Mutating a minibinder against a SpoIIAA-like protein

An exposed valine near the end of a helix is the most distinctive residue of this site on a SpoIIAA-like protein from Pseudomonadota. A neighbouring helix adds a tyrosine and another valine, making a hydrophobic patch with a charged rim.

The target sequence: MSVRFTIDHAARFVHAVAEGVCTLKDLEDYLDQIVVQGAMPYRKLWDCSQAKYQYTDADVMEVGARVSVYANMDPRGPIAIVATSPSTIEASLRFANLGGAKRPVKVFSTEAEARRWLFSQPEN

The starting 80-residue minibinder: MPQMSKEDIREAMKLARKIFRALVRLFKRKEKGSVSEDDPDYVEVEKLIKELEELAKKNNNKSLKKLVKALEKDVKKLIQ

Predicted starting complex, target first:
């Protein structure tokens, strides 16, 4: 699995790291875990600085359907994205905004800036 | 928060994956025509959602119960 993550229920915080080739199946598996464990409203730090996304248009449709269902269940917590390449930034924003995003989303080049912004956001 | 065994988490994820794959096929069919209640994917989705509901009840998992309700709502849109 190209996505590793921890869910801190006490802090209501998810730290996820994508490395190598990250498929939309990997994203779906991650999202399913977030839902199953009740972490949709938590703050999320998504570090994809060492990742490349690999996906087809069909993959995007499937992820979109999943996110649409999940977004109607609970408010989504804010997400801070750590990414440096233009293509990774574009893909990350595309996926973060699926399902008509009504949550804060922001991209940073460093984890430190991402964490500072993320924890300045209101909790859900 | 719900505390599920690794096995039950894995089962819930298997069910969710099967449900969403079938839903994508069904919504594509509806976009190009209609979906009947006799469609094998429709029958399968209803069965899988019931299995997911039983897993949610077994584990008293509020998040999965919400997912089941959201999925039931989407399935009903297919036959409208």
């Amino acid at each position: 699995m190209s996505v590793r993550f921890t869910i801190d229920h006490a802090a209501r915080f998810v730290h996820a790291v994508a490395e190598g080739v990250c498929t939309l199946k990997d994203l779906e598996d991650y999202l399913d875990q977030i839902v199953v464990q009740g972490a949709m409203p938590y703050r999320k730090l998504w570090d994809c600085s060492q990742a490349k996304y690999q996906y087809t248009d069909a993959d995007v449709m499937e992820v979109g359907a999943r996110v649409s269902v999940y977004a109607n269940m609970d408010p989504r917590g804010p997400i801070a994205i750590v990414a440096t390449s233009p293509s990774t930034i574009e893909a990350s924003l595309r996926f973060a905004n699926l399902g008509g995003a009504k949550r804060p989303v922001k991209v940073f080049s460093t984890e430190a800036e991402a964490r500072r912004w993320l924890f300045s956001q209101p909790e859900n | 928060m719900p505390q599920m065994s690794k096995e039950d988490i894995r089962e819930a994820m298997k069910l969710a994956r099967k449900i969403f794959r079938a839903l994508v096929r069904l919504f594509k069919r509806k976009e190009k025509g209609s979906v009947s209640e006799d469609d094998p994917d429709y029958v399968e989705v209803e069965k899988l959602i019931k299995e997911l509901e039983e897993l949610a009840k077994k584990n008293n998992n509020k998040s999965l119960k919400k997912l089941v309700k959201a999925l039931e709502k989407d399935v009903k849109k297919l036959i409208q």

All structures here are computed, and the effect of each mutation is inferred from a prediction of the interface, not measured.

The binder starts with helices 1 and 3 against the patch. Its I9 and L64 meet target V36, while its F20, L67 and L71 cover the area around target V69 and Y70. Each mutant is made from, and compared with, the best design so far, called the reference.

The first mutant combines N60K and L64I. Binder N60 is a loop residue without a steady partner, and L64 in helix 3 rests on target V36. The pair is predicted to strengthen binding and becomes the reference. I64 still meets V36 and K60 stays free. The branched isoleucine may fit the valine better, but either mutation could be responsible.

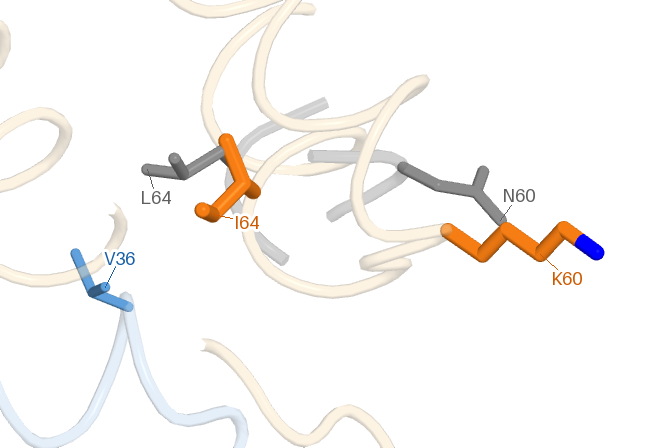
L64I and N60K with target V36, showing old side chains in gray, new ones in orange and target residues in blue. Only one of the repeated predictions is pictured each time, with dashes for its possible hydrogen bonds; the description keeps to bonds found in a majority of the models.

Next come P2H, at a loop position with no regular target contact, and L67N, at a helix 3 leucine lying against target V35, Y70 and M73. Predicted binding weakens sharply, and the binder cannot be placed reliably. A polar amide among those hydrophobic groups is the likelier cause, though it is not tested alone.

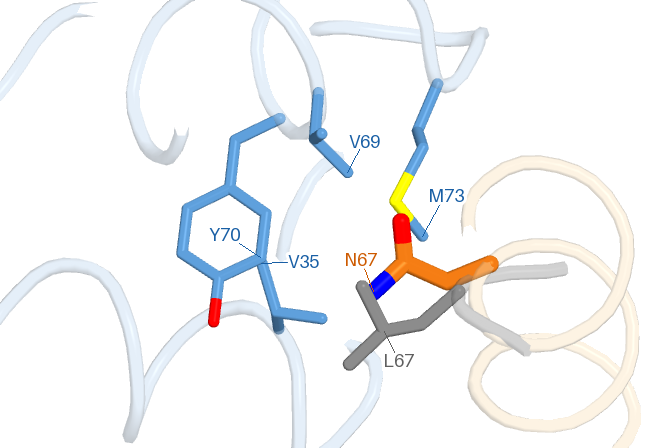
L67N laid onto the earlier pose, with target V35, V69, Y70 and M73.

F20R and D74L alter both contact helices. Binder F20 sits against target A65, R66, V69 and Y70, while binder D74 grazes target A65 and V69. This mutant is predicted to weaken binding greatly, and no convincing complex emerges. Plausibly, arginine gives up aromatic packing while bringing positive charge near target R66, although D74L may contribute.

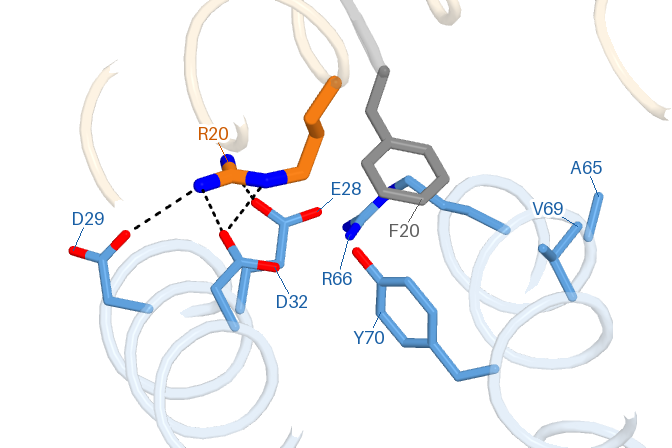
F20R with target E28, D29, D32, A65, R66, V69 and Y70.

M1Q and Q3M change the binder's N-terminal loop, where M1 has no stable contact and Q3 touches target H9. Predicted binding is essentially unchanged, so the reference stays. Neither new residue settles on the target, suggesting that the H9 contact matters little.

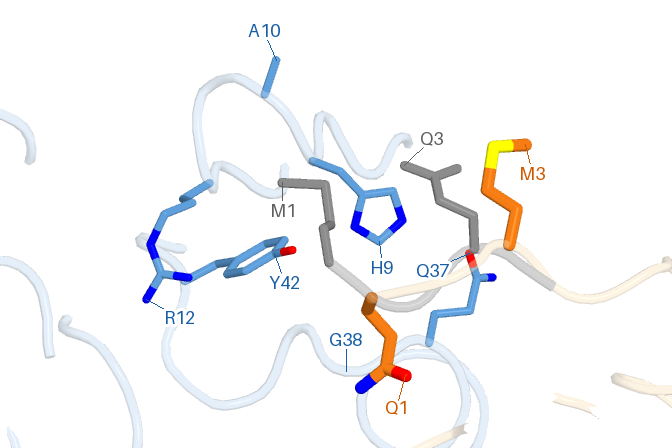
M1Q and Q3M with target H9, A10, R12, Q37, G38 and Y42.

M4A shortens a methionine that reaches from the same loop to target V36. On its own, it is predicted to weaken binding severely. The binder's placement becomes uncertain, perhaps because alanine is too short to help cover the valine.

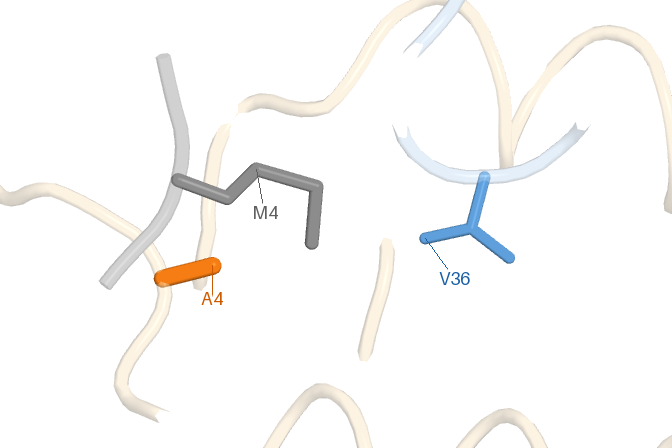
M4A with target V36.

Another mutant pairs A16D with S63M. Binder A16 in helix 1 lightly touches target R66 and Y70, and S63 in helix 3 hydrogen-bonds to the backbone of target V35. Modelled binding is far weaker, with no dependable arrangement of the chains. Methionine lacks the hydroxyl for that bond, and aspartate may be repelled by target D32, so either could explain the loss.

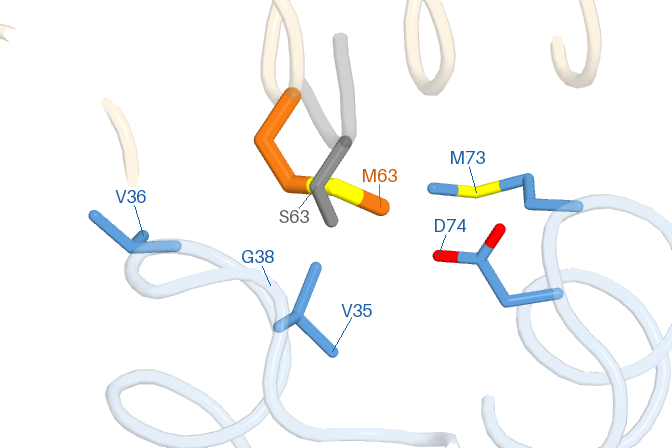
S63M with target V35, V36, G38, M73 and D74.

M4Y puts an aromatic ring in place of the loop methionine beside target V36. The prediction is a large weakening of binding, and the docking is unresolved. Since both smaller and larger replacements fare badly, methionine's flexible shape may be what suits this spot.

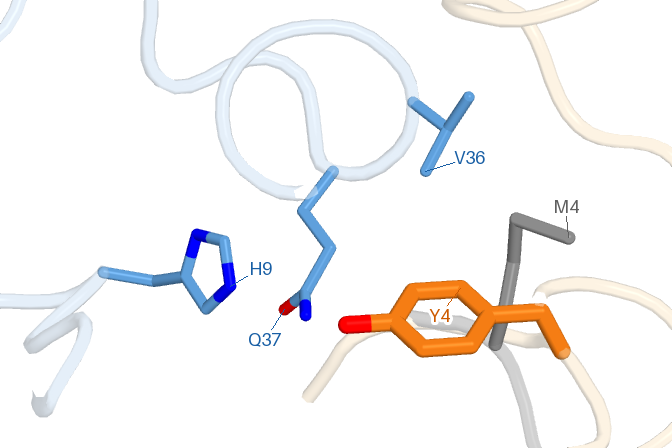
M4Y with target H9, V36 and Q37.

I9V and A12L lie in helix 1, where I9 contacts target V36 and Q37 and A12 also meets V36. Together they are predicted to weaken binding. V9 only brushes target Q33, and L12 keeps V36 while binder I64 loses it. Binder R21 gains a salt bridge to target E62, and binder K28 and K66 reach target M61 and M73 respectively. Those gains apparently cannot offset the disturbed packing around V36.

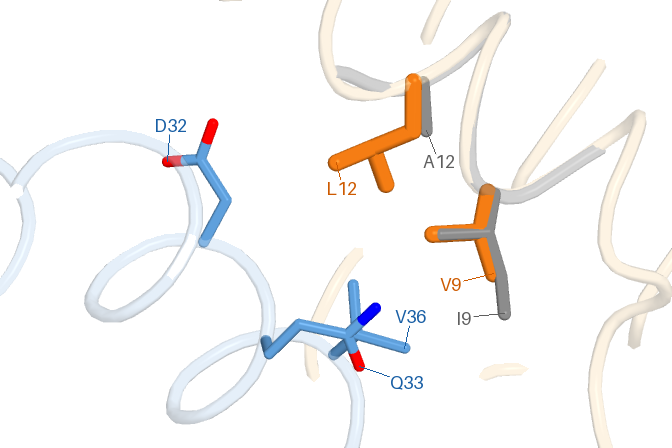
I9V and A12L with target D32, Q33 and V36, the old binder laid onto the new pose.

K28A removes a helix 1 lysine with no consistent partner, while L67V shortens the leucine facing target V35, Y70 and M73. Binding is expected to weaken greatly, and no trustworthy pose remains. Valine is still hydrophobic, so this and the asparagine mutant hint that position 67 needs leucine's reach, though both carry a second mutation.

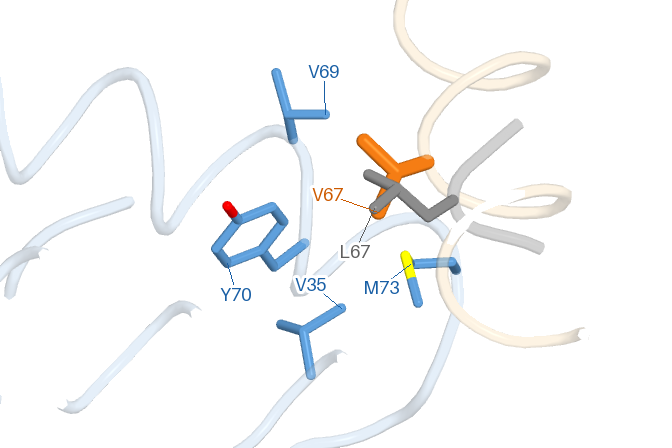
L67V with target V35, V69, Y70 and M73.

I9T and M13K make helix 1 more polar. Binder I9 touches target V36 and Q37, and M13 lies along target D29, D32 and Q33. The combination is predicted to weaken binding. The binder docks differently, with T9 just reaching target N72 and K13 skimming target S68, V69, A71 and N72. The original hydrophobic side chains probably help hold helix 1 in register.

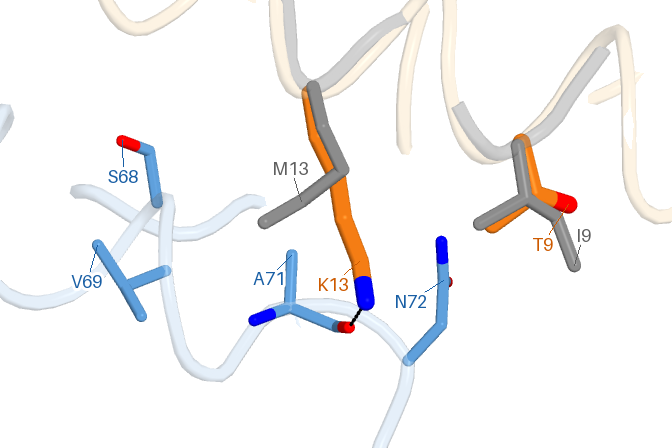
M13K and I9T with target S68, V69, A71 and N72, the old binder laid onto the new pose.

Q3E and A70L replace the loop glutamine beside target H9 and a helix 3 alanine in light contact with target V69. Computed binding weakens drastically, leaving the binder without a well-defined position. Leucine may be too bulky where helix 3 approaches the target, although the added charge at position 3 cannot be excluded.

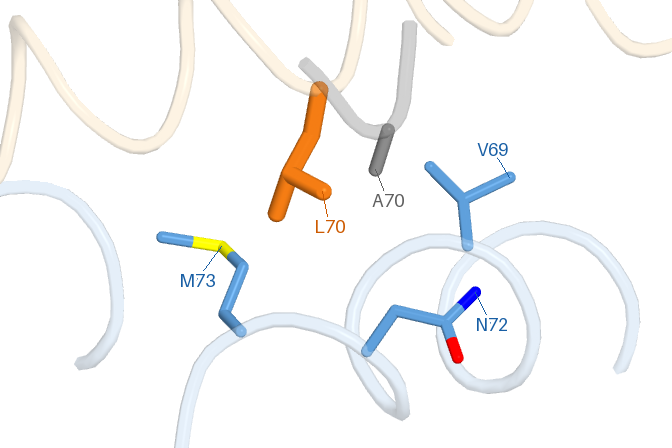
A70L with target V69, N72 and M73.

Q3L comes with A16Y, again changing the neighbour of target H9, along with the alanine that grazes target R66 and Y70. This is predicted to weaken binding by a wide margin. L3 retains H9, and Y16 presses against target D32 and Y70, but binder F20 and L67 both lose Y70. The new ring seems to displace existing packing.

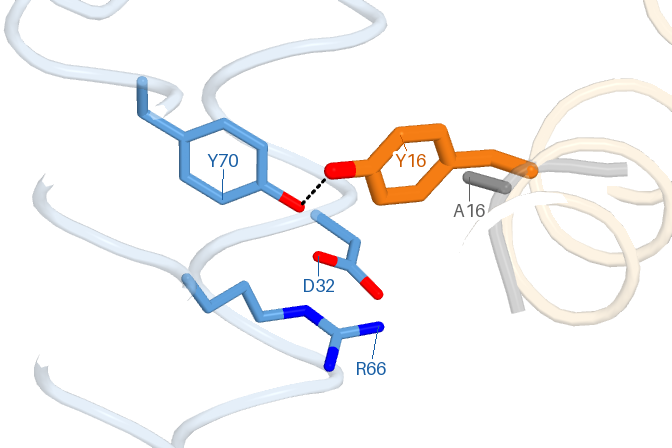
A16Y with target D32, R66 and Y70.

M13K now appears alone, replacing the methionine along target D29, D32 and Q33. Predicted binding weakens. The binder again shifts, and K13 hydrogen-bonds to the backbone of target V69. A lysine near two aspartates looks attractive on paper, but methionine's packing along that helix appears to be worth more.

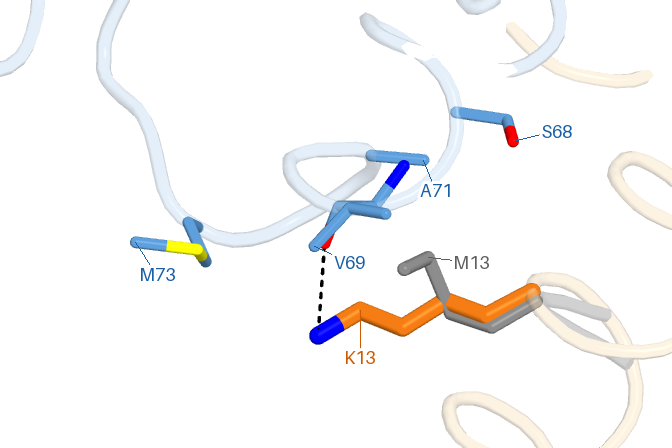
M13K with target S68, V69, A71 and M73, the old binder laid onto the new pose.

A16Q lengthens the helix 1 alanine at the edge of target R66 and Y70. It is predicted to strengthen binding greatly, and this mutant becomes the reference. Q16 lies against target D32 and hydrogen-bonds to target Y70. Glutamine probably fills a partly polar gap without aspartate's charge or tyrosine's rigid bulk.

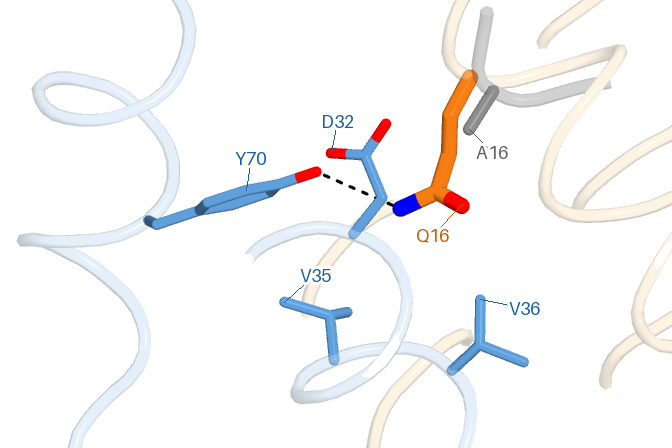
A16Q with target D32, V35, V36 and Y70.

S63R replaces the helix 3 serine bonded to the backbone of target V35. The modelled result is much weaker binding. R63 touches target G38 and forms a salt bridge with target D74, but the serine's bond is gone, binder N61 loses its hydrogen bond to the target V36 backbone, and binder L67 leaves V35. As the methionine mutant also suggests, close seating here seems to need a small hydrogen-bond donor.

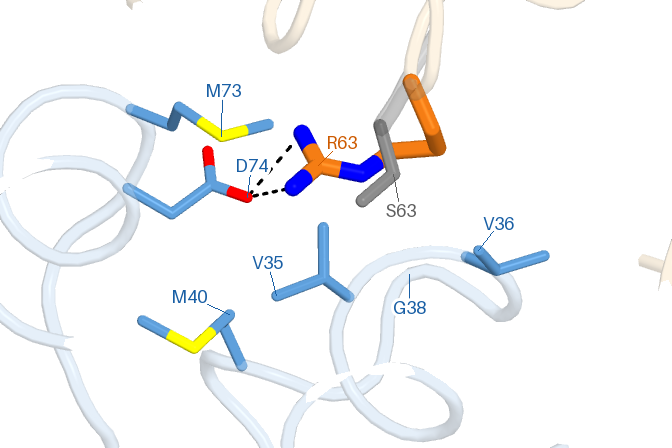
S63R with target V35, V36, G38, M40, M73 and D74.

M1S and K73I change the first residue, which now brushes target Q37 and G38, and a helix 3 lysine with no lasting contact. They are predicted to strengthen binding, and both enter the reference. S1 has no steady partner, while I73 rests against target N72. That added packing is a reasonable explanation, but the mutations are not separated.

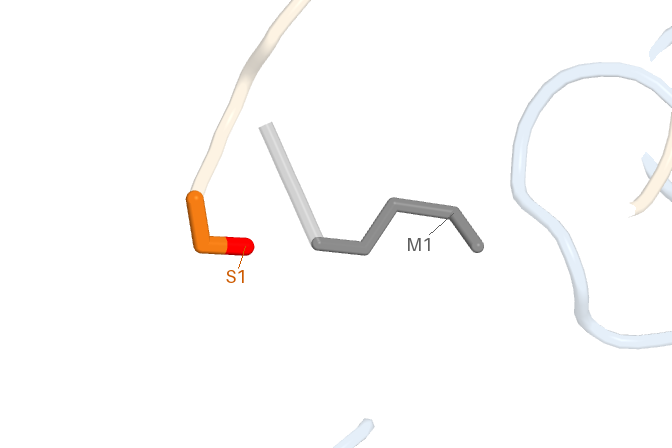
M1S, the old binder laid onto the new pose, with no target residue close enough to draw.

M4F and K66A replace the loop methionine, now only lightly touching target V36, and a helix 3 lysine salt-bridged to target D74. Binding is predicted to weaken, so neither is kept. F4 meets target Q37, and A66 merely skims target M73. Binder I9 and A12 pick up target Q37 and V36 respectively, binder Q16 moves its hydrogen bond from the target D32 backbone back to Y70, and binder K28 loses target M61. The missing salt bridge may be responsible, but position 4 is also sensitive.

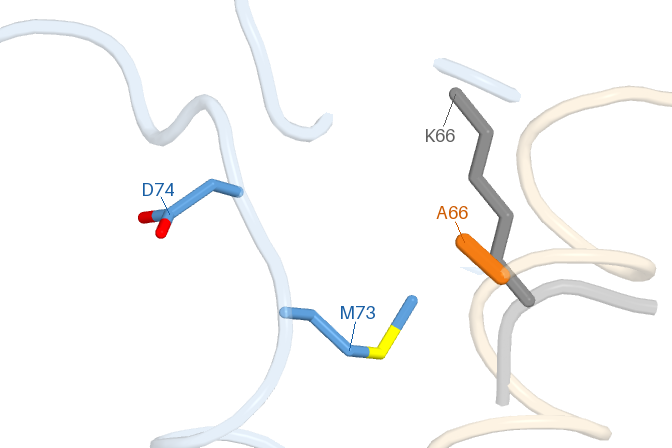
K66A with target M73 and D74.

The best design overall carries M1S, A16Q, N60K, L64I and K73I. Its interface is modelled with confidence, and its predicted binding is far stronger than that of the start.

Its sequence: SPQMSKEDIREAMKLQRKIFRALVRLFKRKEKGSVSEDDPDYVEVEKLIKELEELAKKNKNKSIKKLVKALEIDVKKLIQ

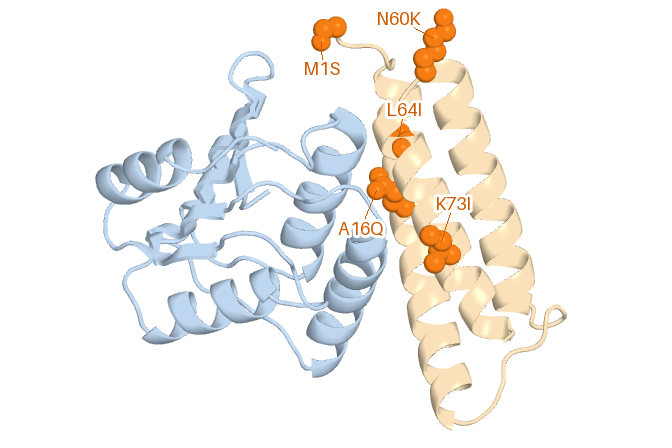
The final complex, with the target pale blue, the binder pale orange and side chains that differ from the start as orange spheres.

For this target, the predictions favor closely fitted hydrophobic side chains: binder I9 and I64 on target V36, M13 along target D29, D32 and Q33, F20 over target A65, R66 and V69, and L67 among target V35, Y70 and M73. They also favor neutral hydrogen-bonding groups, with binder N61 and S63 holding the target backbone and glutamine at position 16 reaching target D32 or Y70. That glutamine is the only gain traced to a single mutation. Binder K66 opposite target D74 and I73 beside target N72 have more tentative support.

The predictions disfavor replacing binder M4, putting charge at 13 or placing a long side chain at 63. Paired mutations also argue against charge at 16 or 20, an aromatic ring at 16, bulk at 12 or 70, and shorter or polar residues at 9 or 67. A new salt bridge at the rim is a poor trade in these models when it costs central packing or backbone hydrogen bonds.